Designing a nanobody against a DUF559 domain-containing protein

Our target is a DUF559 domain-containing protein from Piscirickettsia.

Target sequence: MPSRVSAGERAFKLHCRLEKITLPEQEYRFHKTRKWRFDFAWPDLKIAVEVEGGAYSQGRHTRGKGFEADCEKYNTATESGWRVFRYSTQQVSQYIAIRQLKRVLEKYHVDD

Starting nanobody, numbered sequentially along the chain: EVQLVESGGGLVQAGGSLRLSCVASGISVTGRTLAWYRQPPGNERDWVATILADGTLYADSVKGRFTVSRDNAKNTLYLQMNSLEPEDTATYYCWDFKRQIWGQGTLVTVSS

The two are predicted to dock like this:
């Protein structure tokens, strides 16, 4: 069964490989009972990445309910200690996302 | 040359406690990002806890029961496990983010 992975998500995954960053888990479920997922996650650091490809393509008539659902999801993630980084597909393709995540992840390294 | 060696596992009754140790060589544990994982029999490895330079993170399933800490003088990472449940039965591994290396593991069996 084919996956509905966006071009932005595919690009981010490729960028992780190119920058030799530990590959994150994909479609990570962070809640015990809700079907919420992060596109990408490093659960052992509670860092997540969301690529927001679909929001602009759906138009404004769906944003009100979609916005409130996102608020609930992301507020719950924040309450649980997650740091969620959100990017557009364009920001991913411009290397903005991977450059920022590389800085974030590198702060957890200490040289020998 | 870089090694992580876990110890302290064993058989314990539900409700009991154990402290696991991970002795490092070839690297310093001071300020370093390190984690505990566990692999239940017949299952994949699950994240348990991470110690950062400035804090700690816990999986929801162990929060409040497990405490990760380090002793810089002994170059050792600890996992204090309290209120153990049969679901905590697993081989426990320490993990170094920077070198991406695992220890050999120590088996914890919790009997009901």
């Amino acid at each position: 069964m084919p996956s509905r992975v966006s071009a932005g998500e595919r690009a981010f995954k490729l960028h992780c490989r190119l920058e030799k960053i530990t590959l994150p888990e994909q479609e990570y479920r962070f809640h015990k009972t809700r079907k919420w997922r992060f596109d990408f996650a490093w659960p052992d650091l509670k860092i997540a990445v969301e690529v927001e490809g679909g929001a602009y393509s759906q138009g404004r008539h769906t944003r009100g309910k979609g916005f409130e659902a996102d608020c609930e999801k992301y507020n719950t993630a924040t309450e649980s200690g997650w740091r969620v980084f959100r990017y557009s597909t364009q920001q991913v393709s411009q290397y903005i996302a991977i450059r920022q995540l590389k800085r974030v992840l590198e702060k957890y390294h200490v040289d020998d | 040359e870089v090694q992580l060696v876990e110890s302290g596992g064993g058989l314990v009754q539900a409700g009991g406690s154990l402290r696991l140790s991970c002795v490092a060589s070839g690297i310093s544990v001071t300020g370093r990002t390190l984690a505990w994982y566990r692999q239940p029999p017949g299952n994949e490895r699950d994240w348990v806890a991470t110690i950062l330079a400035d804090g700690t993170l816990y999986a929801d399933s162990v929060k409040g029961r497990f405490t990760v800490s380090r002793d810089n003088a002994k170059n050792t990472l600890y996992l204090q496990m309290n209120s153990l449940e049969p679901e905590d039965t697993a081989t426990y591994y320490c993990w170094d983010f920077k070198r991406q290396i695992w220890g050999q593991g120590t088996l914890v069996t919790v009997s009901s």

Every structure and binding outcome here is computed rather than measured.

We begin with two replacements in the binder, Thr33 to Asp and Leu52 to Ile. Both original residues rest against the target's Tyr108, and Thr33 also hydrogen bonds to its backbone. Given this pair, the model expects diminished binding. No reliable pose emerges, so there are no new contacts to read. A charge beside an aromatic ring may be unwelcome, but either replacement could be responsible.

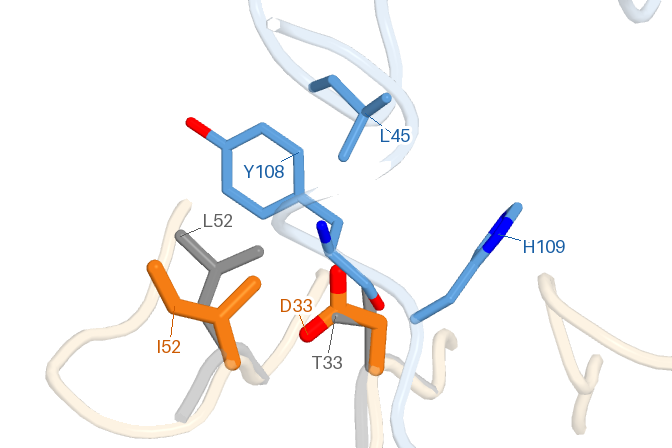
Thr33 to Asp and Leu52 to Ile, overlaid on the earlier pose near target Leu45, Tyr108 and His109, with old side chains gray, new ones orange and target residues blue. Only one of the repeated predictions is pictured each time, with dashes for its possible hydrogen bonds; the text follows the consensus of the predictions, so the two can differ.

Now take Leu52 to Tyr alone, again altering a contact with the target's Tyr108. This variant is predicted to bind worse than the reference, still our starting design. Its placement is uncertain. Aromatic rings can stack, but this spot may have room only for something smaller.

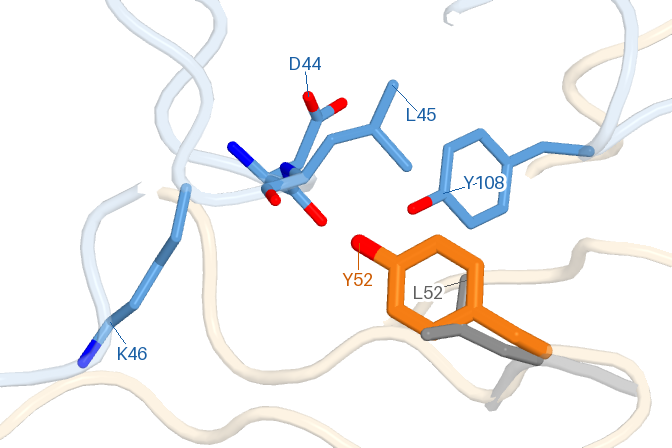
Leu52 to Tyr, overlaid on the earlier pose near target Leu45 and Tyr108.

Next come Tyr58 to His and Phe97 to Asn. The binder's Tyr58 grazes the target's Lys46, while Phe97, in the CDR3 loop, lies against target Asp44 and Leu45. There is reason to expect weaker binding, and the model settles on no clear pose. Trading a large hydrophobic ring for a small amide is the likelier cause, though the pairing leaves that open.

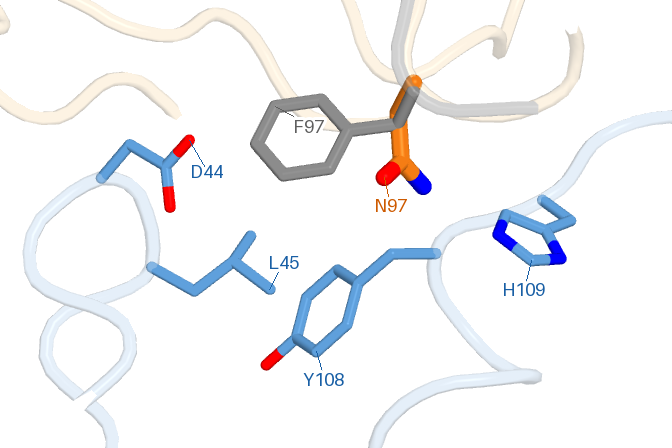
Phe97 to Asn, overlaid on the earlier pose near target Asp44, Leu45, Tyr108 and His109.

In CDR2, the binder's Leu57 sits against the target's Leu45, and we try Leu57 to Trp. Set against the reference, its predicted binding is inferior. The complex cannot be modelled with confidence. Tryptophan is hydrophobic too, so perhaps its broad, rigid ring is simply the wrong shape here.

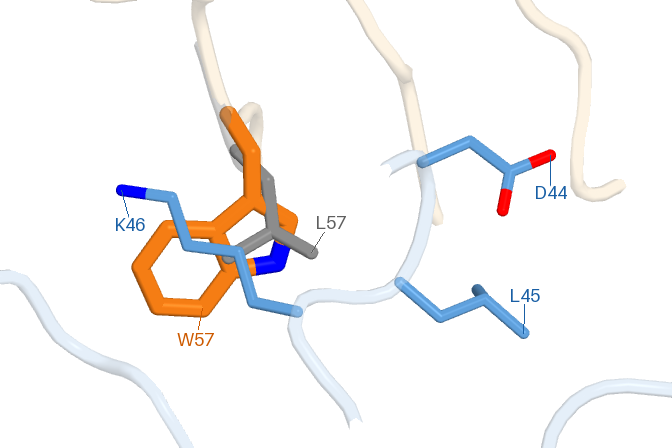
Leu57 to Trp, beside target Asp44, Leu45 and Lys46.

We turn to Lys98 to Arg with Arg99 to Lys. The binder's Lys98 lies along target His109, Val110 and Asp111, hydrogen bonding to the Val110 backbone and forming a salt bridge with Asp111. Its neighbor Arg99 forms a salt bridge with target Asp112. The computed verdict is that the swap destabilizes binding. No dependable pose results. Both charges are preserved, so side-chain reach and shape presumably matter at one or both positions.

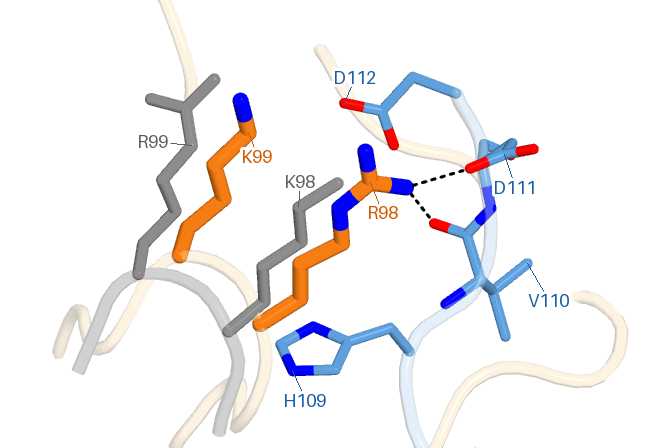
Lys98 to Arg and Arg99 to Lys, beside target His109, Val110, Asp111 and Asp112.

With Leu57 to Glu we return to the binder's contact with target Leu45. The modelled interface is plausibly less stable, and the binder's position is unresolved. A carboxylate is a poor partner for leucine, and the target's nearby Asp44 might repel it.

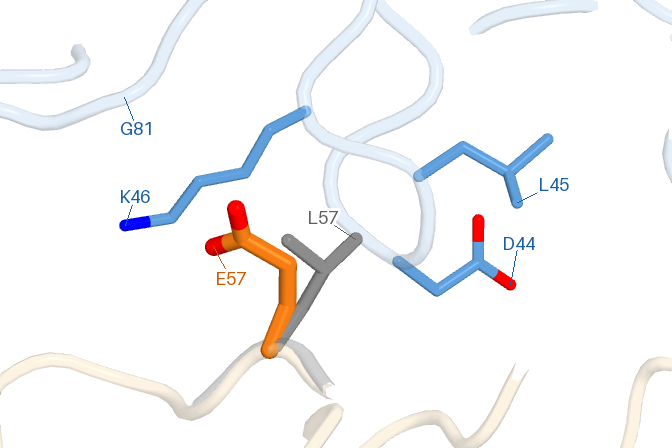
Leu57 to Glu, overlaid on the earlier pose near target Asp44, Leu45 and Lys46.

Consider Gly31 to Arg, in CDR1, where the glycine only brushes the target's Val110. Here the model expects improved binding, and this variant becomes the reference. The arginine itself hardly touches Val110 either. Elsewhere, binder Trp95 gains a hydrogen bond to target Asp44, binder Phe97 gains packing and a backbone hydrogen bond with target Thr22, and binder Lys98 stops packing against Val110. Replacing a flexible glycine may reseat the loops, or the positive charge may suit the target's acidic tail, but the arginine's own contacts do not explain the gain.

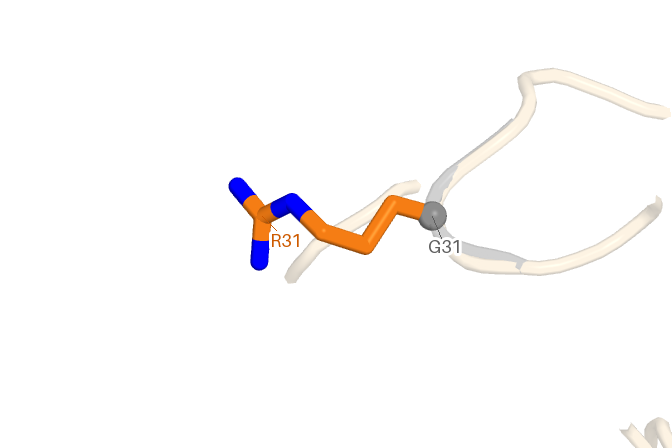
Gly31 to Arg, with the old binder overlaid on the new pose and no target residue near enough to draw.

Keeping Arg31, we make Leu52 to Val and Lys98 to Gly. The leucine touches target Tyr108, and the lysine packs against target His109 and pairs with Asp111. This variant is predicted to bind better, and both replacements enter the reference. Val52 keeps the Tyr108 contact, while Gly98 only skims target Thr22 and His109. The salt bridge is gone, as is packing between binder Gln100 and target Leu23. Smaller residues may let the surfaces settle together, though we cannot credit either one separately. Notice that a design can lose a salt bridge and still come out ahead.

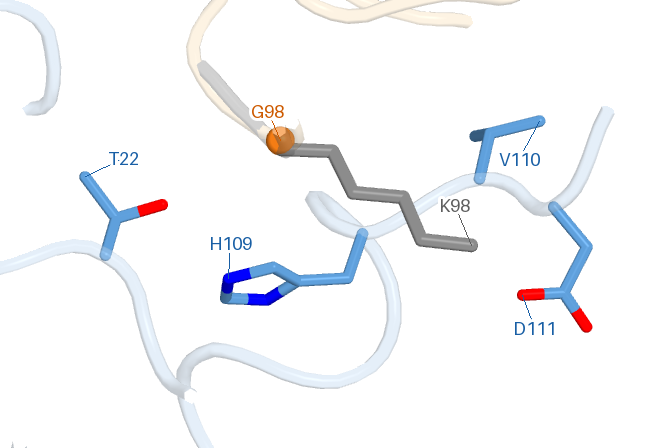
Lys98 to Gly, beside target Thr22, His109, Val110 and Asp111.

Next is Ile27 to Lys, at a CDR1 position that scarcely reaches the target's Asp112. We have reason to expect stronger binding, so Lys27 joins Arg31, Val52 and Gly98 in the reference. The lysine now packs against Asp112. No salt bridge appears, but a long, positive side chain probably suits this acidic end of the target better than a hydrophobic one.

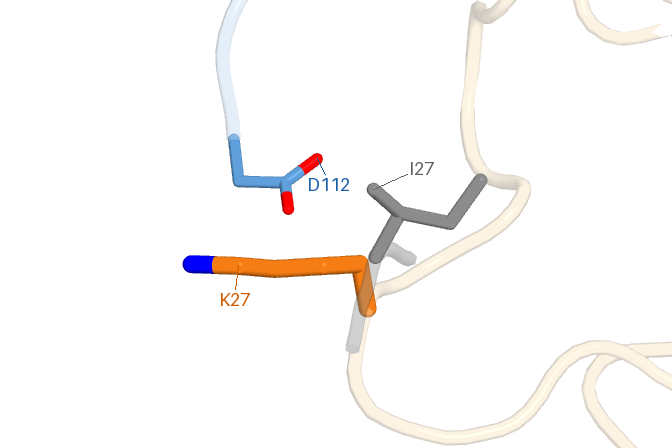
Ile27 to Lys, beside target Asp112.

Now for Phe97 to Leu. In the reference, the binder's Phe97 touches target Thr22, Trp42, Asp44, Leu45, Tyr108 and His109, and its backbone hydrogen bonds to Thr22. Compared with that design, predicted binding is far inferior. Leucine retains only Leu45 and His109. The binder also loses hydrogen bonds from Trp95 to target Asp44 and from Gln100 to the target's Leu23 backbone. A new salt bridge from binder Asp60 to target Lys46 and a hydrogen bond from Gln100 to Thr22 do not compensate. Hydrophobicity alone seems insufficient, since the ring apparently fills a space that leucine cannot.

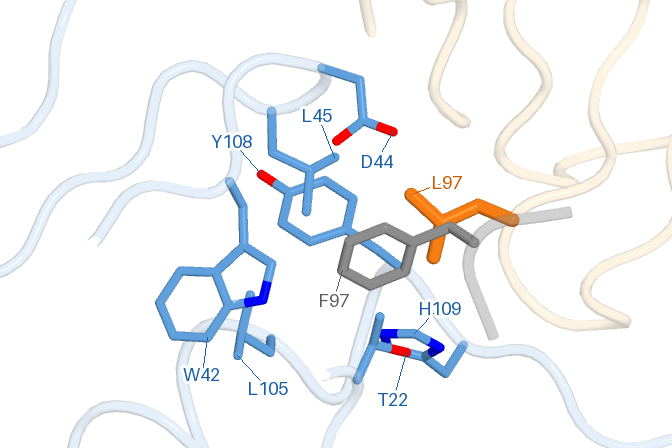
Phe97 to Leu, among target Thr22, Trp42, Asp44, Leu45, Tyr108 and His109.

We then pair Lys27 to Ile with Ala35 to His. The binder's lysine rests on target Asp112, and its alanine lies just within reach of target Asp44. The predicted verdict is strongly destabilizing, with no trustworthy pose. Restoring isoleucine undoes an earlier gain, but the size of this drop suggests that histidine also crowds the region around Asp44.

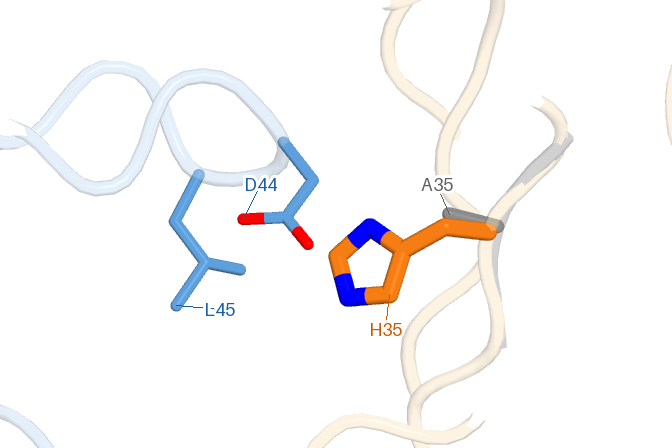
Ala35 to His, overlaid on the earlier pose near target Asp44 and Leu45.

Take Phe97 to Asn together with Gly98 to Leu. The phenylalanine spans the target from Thr22 and Trp42 to Tyr108 and His109, while the glycine lightly touches Thr22, Tyr108 and His109. The modelled interface is plausibly much less stable, and no convincing pose is found. Losing the ring could be enough, as the Leu97 variant suggests, so we learn little about position 98.

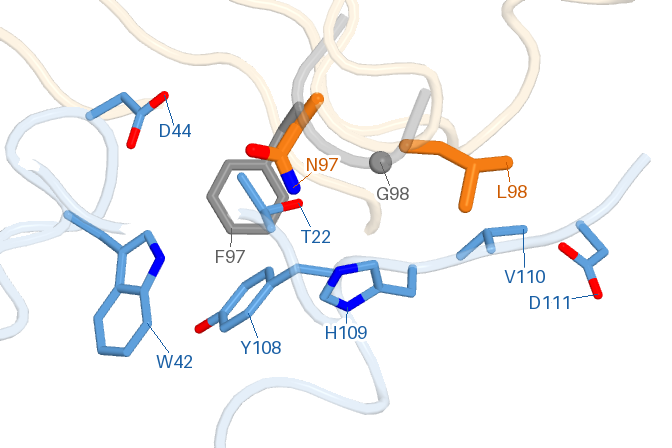
Phe97 to Asn and Gly98 to Leu, overlaid on the earlier pose near target Thr22, Trp42, Asp44, Tyr108 and His109.

Here are Arg32 to Glu and Gly98 to Met. The binder's Arg32 hydrogen bonds to the target's Val110 backbone and forms a salt bridge with Asp112, while Gly98 has just those light contacts. Given both replacements, the model expects greatly diminished binding and cannot place the binder securely. Glutamate would bring a negative charge to an acidic tail, and methionine may overfill the glycine's space. Their effects cannot be separated.

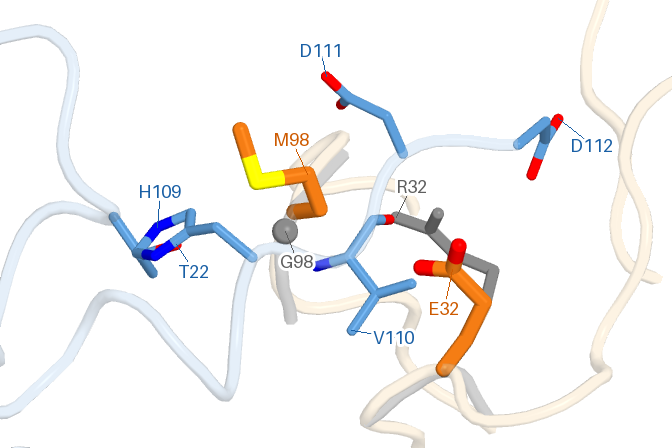
Arg32 to Glu and Gly98 to Met, overlaid on the earlier pose near target His109, Val110, Asp111 and Asp112.

Lys27 to His and Arg32 to Tyr alter CDR1 residues that both meet target Asp112, with the arginine also holding the Val110 backbone. This variant is predicted to bind far worse. Its pose is uncertain, but the chemistry offers a reading: tyrosine is neutral and histidine mostly so, which removes positive charge facing the target's tail. Either replacement may contribute.

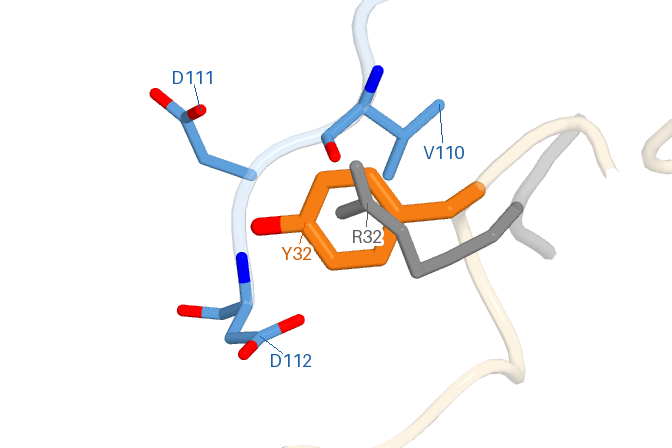
Arg32 to Tyr, overlaid on the earlier pose near target Val110, Asp111 and Asp112.

Phe97 to Lys replaces the binder ring that lies among target Trp42, Asp44, Leu45 and their neighbors. There is reason to expect much weaker binding. The lysine forms a salt bridge with Asp44 and touches Leu45, and target Lys46 gains a salt bridge with binder Asp60 and a hydrogen bond from the backbone of binder Tyr58. Yet the ring's other contacts vanish, along with binder Tyr37's packing on Asp44, Trp95's hydrogen bond to it, and Gln100's packing on target Thr22. New charge pairs seem a poor exchange for a well-filled hollow.

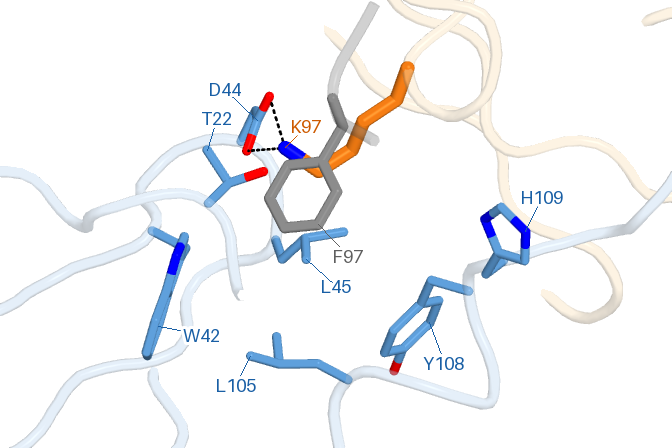
Phe97 to Lys, among target Thr22, Trp42, Asp44, Leu45, Tyr108 and His109.

Back in CDR1, we try Ser28 to His, where the serine makes only glancing contact with target Asp112. Its predicted binding is about the same as that of the reference, which we keep. Histidine touches Asp112 just as faintly, suggesting that this position lies at the margin of the interface.

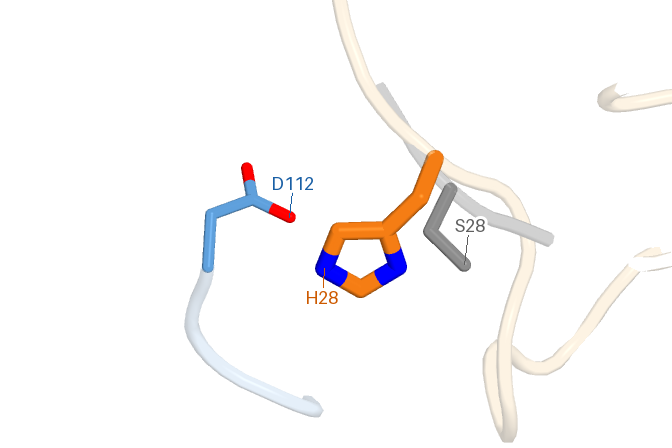
Ser28 to His, beside target Asp112.

Leu57 to Tyr revisits the binder leucine that leans on target Leu45. The computed verdict is that it severely destabilizes binding, and no firm pose emerges. With tryptophan, glutamate and tyrosine all faring worse, we can infer that this site prefers a medium-sized aliphatic side chain.

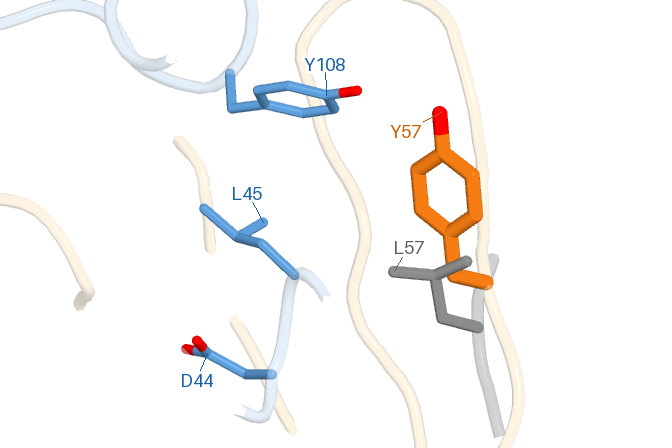
Leu57 to Tyr, beside target Asp44, Leu45 and Tyr108.

The best design overall carries Ile27 to Lys, Gly31 to Arg, Leu52 to Val and Lys98 to Gly. Its interface is modelled with confidence, and it is predicted to bind far better than the starting nanobody.

Final sequence: EVQLVESGGGLVQAGGSLRLSCVASGKSVTRRTLAWYRQPPGNERDWVATIVADGTLYADSVKGRFTVSRDNAKNTLYLQMNSLEPEDTATYYCWDFGRQIWGQGTLVTVSS

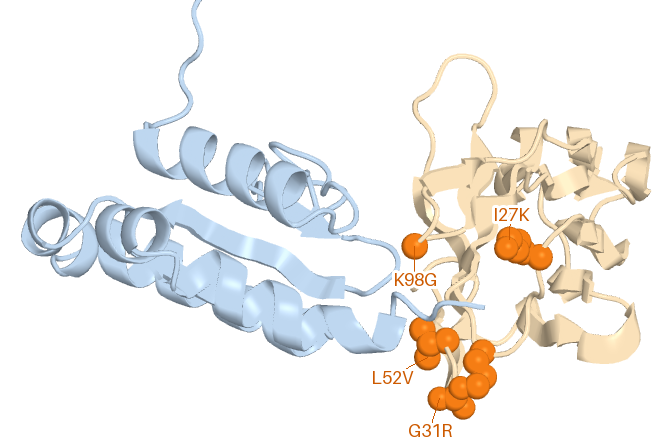
The final complex, with the target pale blue, the binder pale orange and side chains that differ from the start as orange spheres.

So what does this target want? The predictions favor a phenylalanine ring at binder position 97, nestled among target Thr22, Trp42, Asp44, Leu45, Tyr108 and His109. They favor leucine at 57 against target Leu45, and a small aliphatic residue at 52, alongside Thr33, against target Tyr108. Target Asp44 takes hydrogen bonds from binder Tyr37, Trp95 and, through its backbone, Thr50, while binder Trp47 covers target Pro43 to Lys46 and binder Gln100 holds target Thr22 and Leu23. Most of these supporting residues were never varied.

At the target's acidic tail, the predictions favor positive side chains, with binder Lys27, Arg32 and Arg99 all meeting Asp112. Arg31 helps for less obvious reasons, and glycine serves at 98, at least together with Val52. They disfavor aromatic bulk at 52 or 57, an acid at 57 and loss of the ring at 97, even in return for a salt bridge. On the weaker evidence of paired replacements, they also argue against charging position 33, enlarging 35 or 98, and removing the positive charge at 32.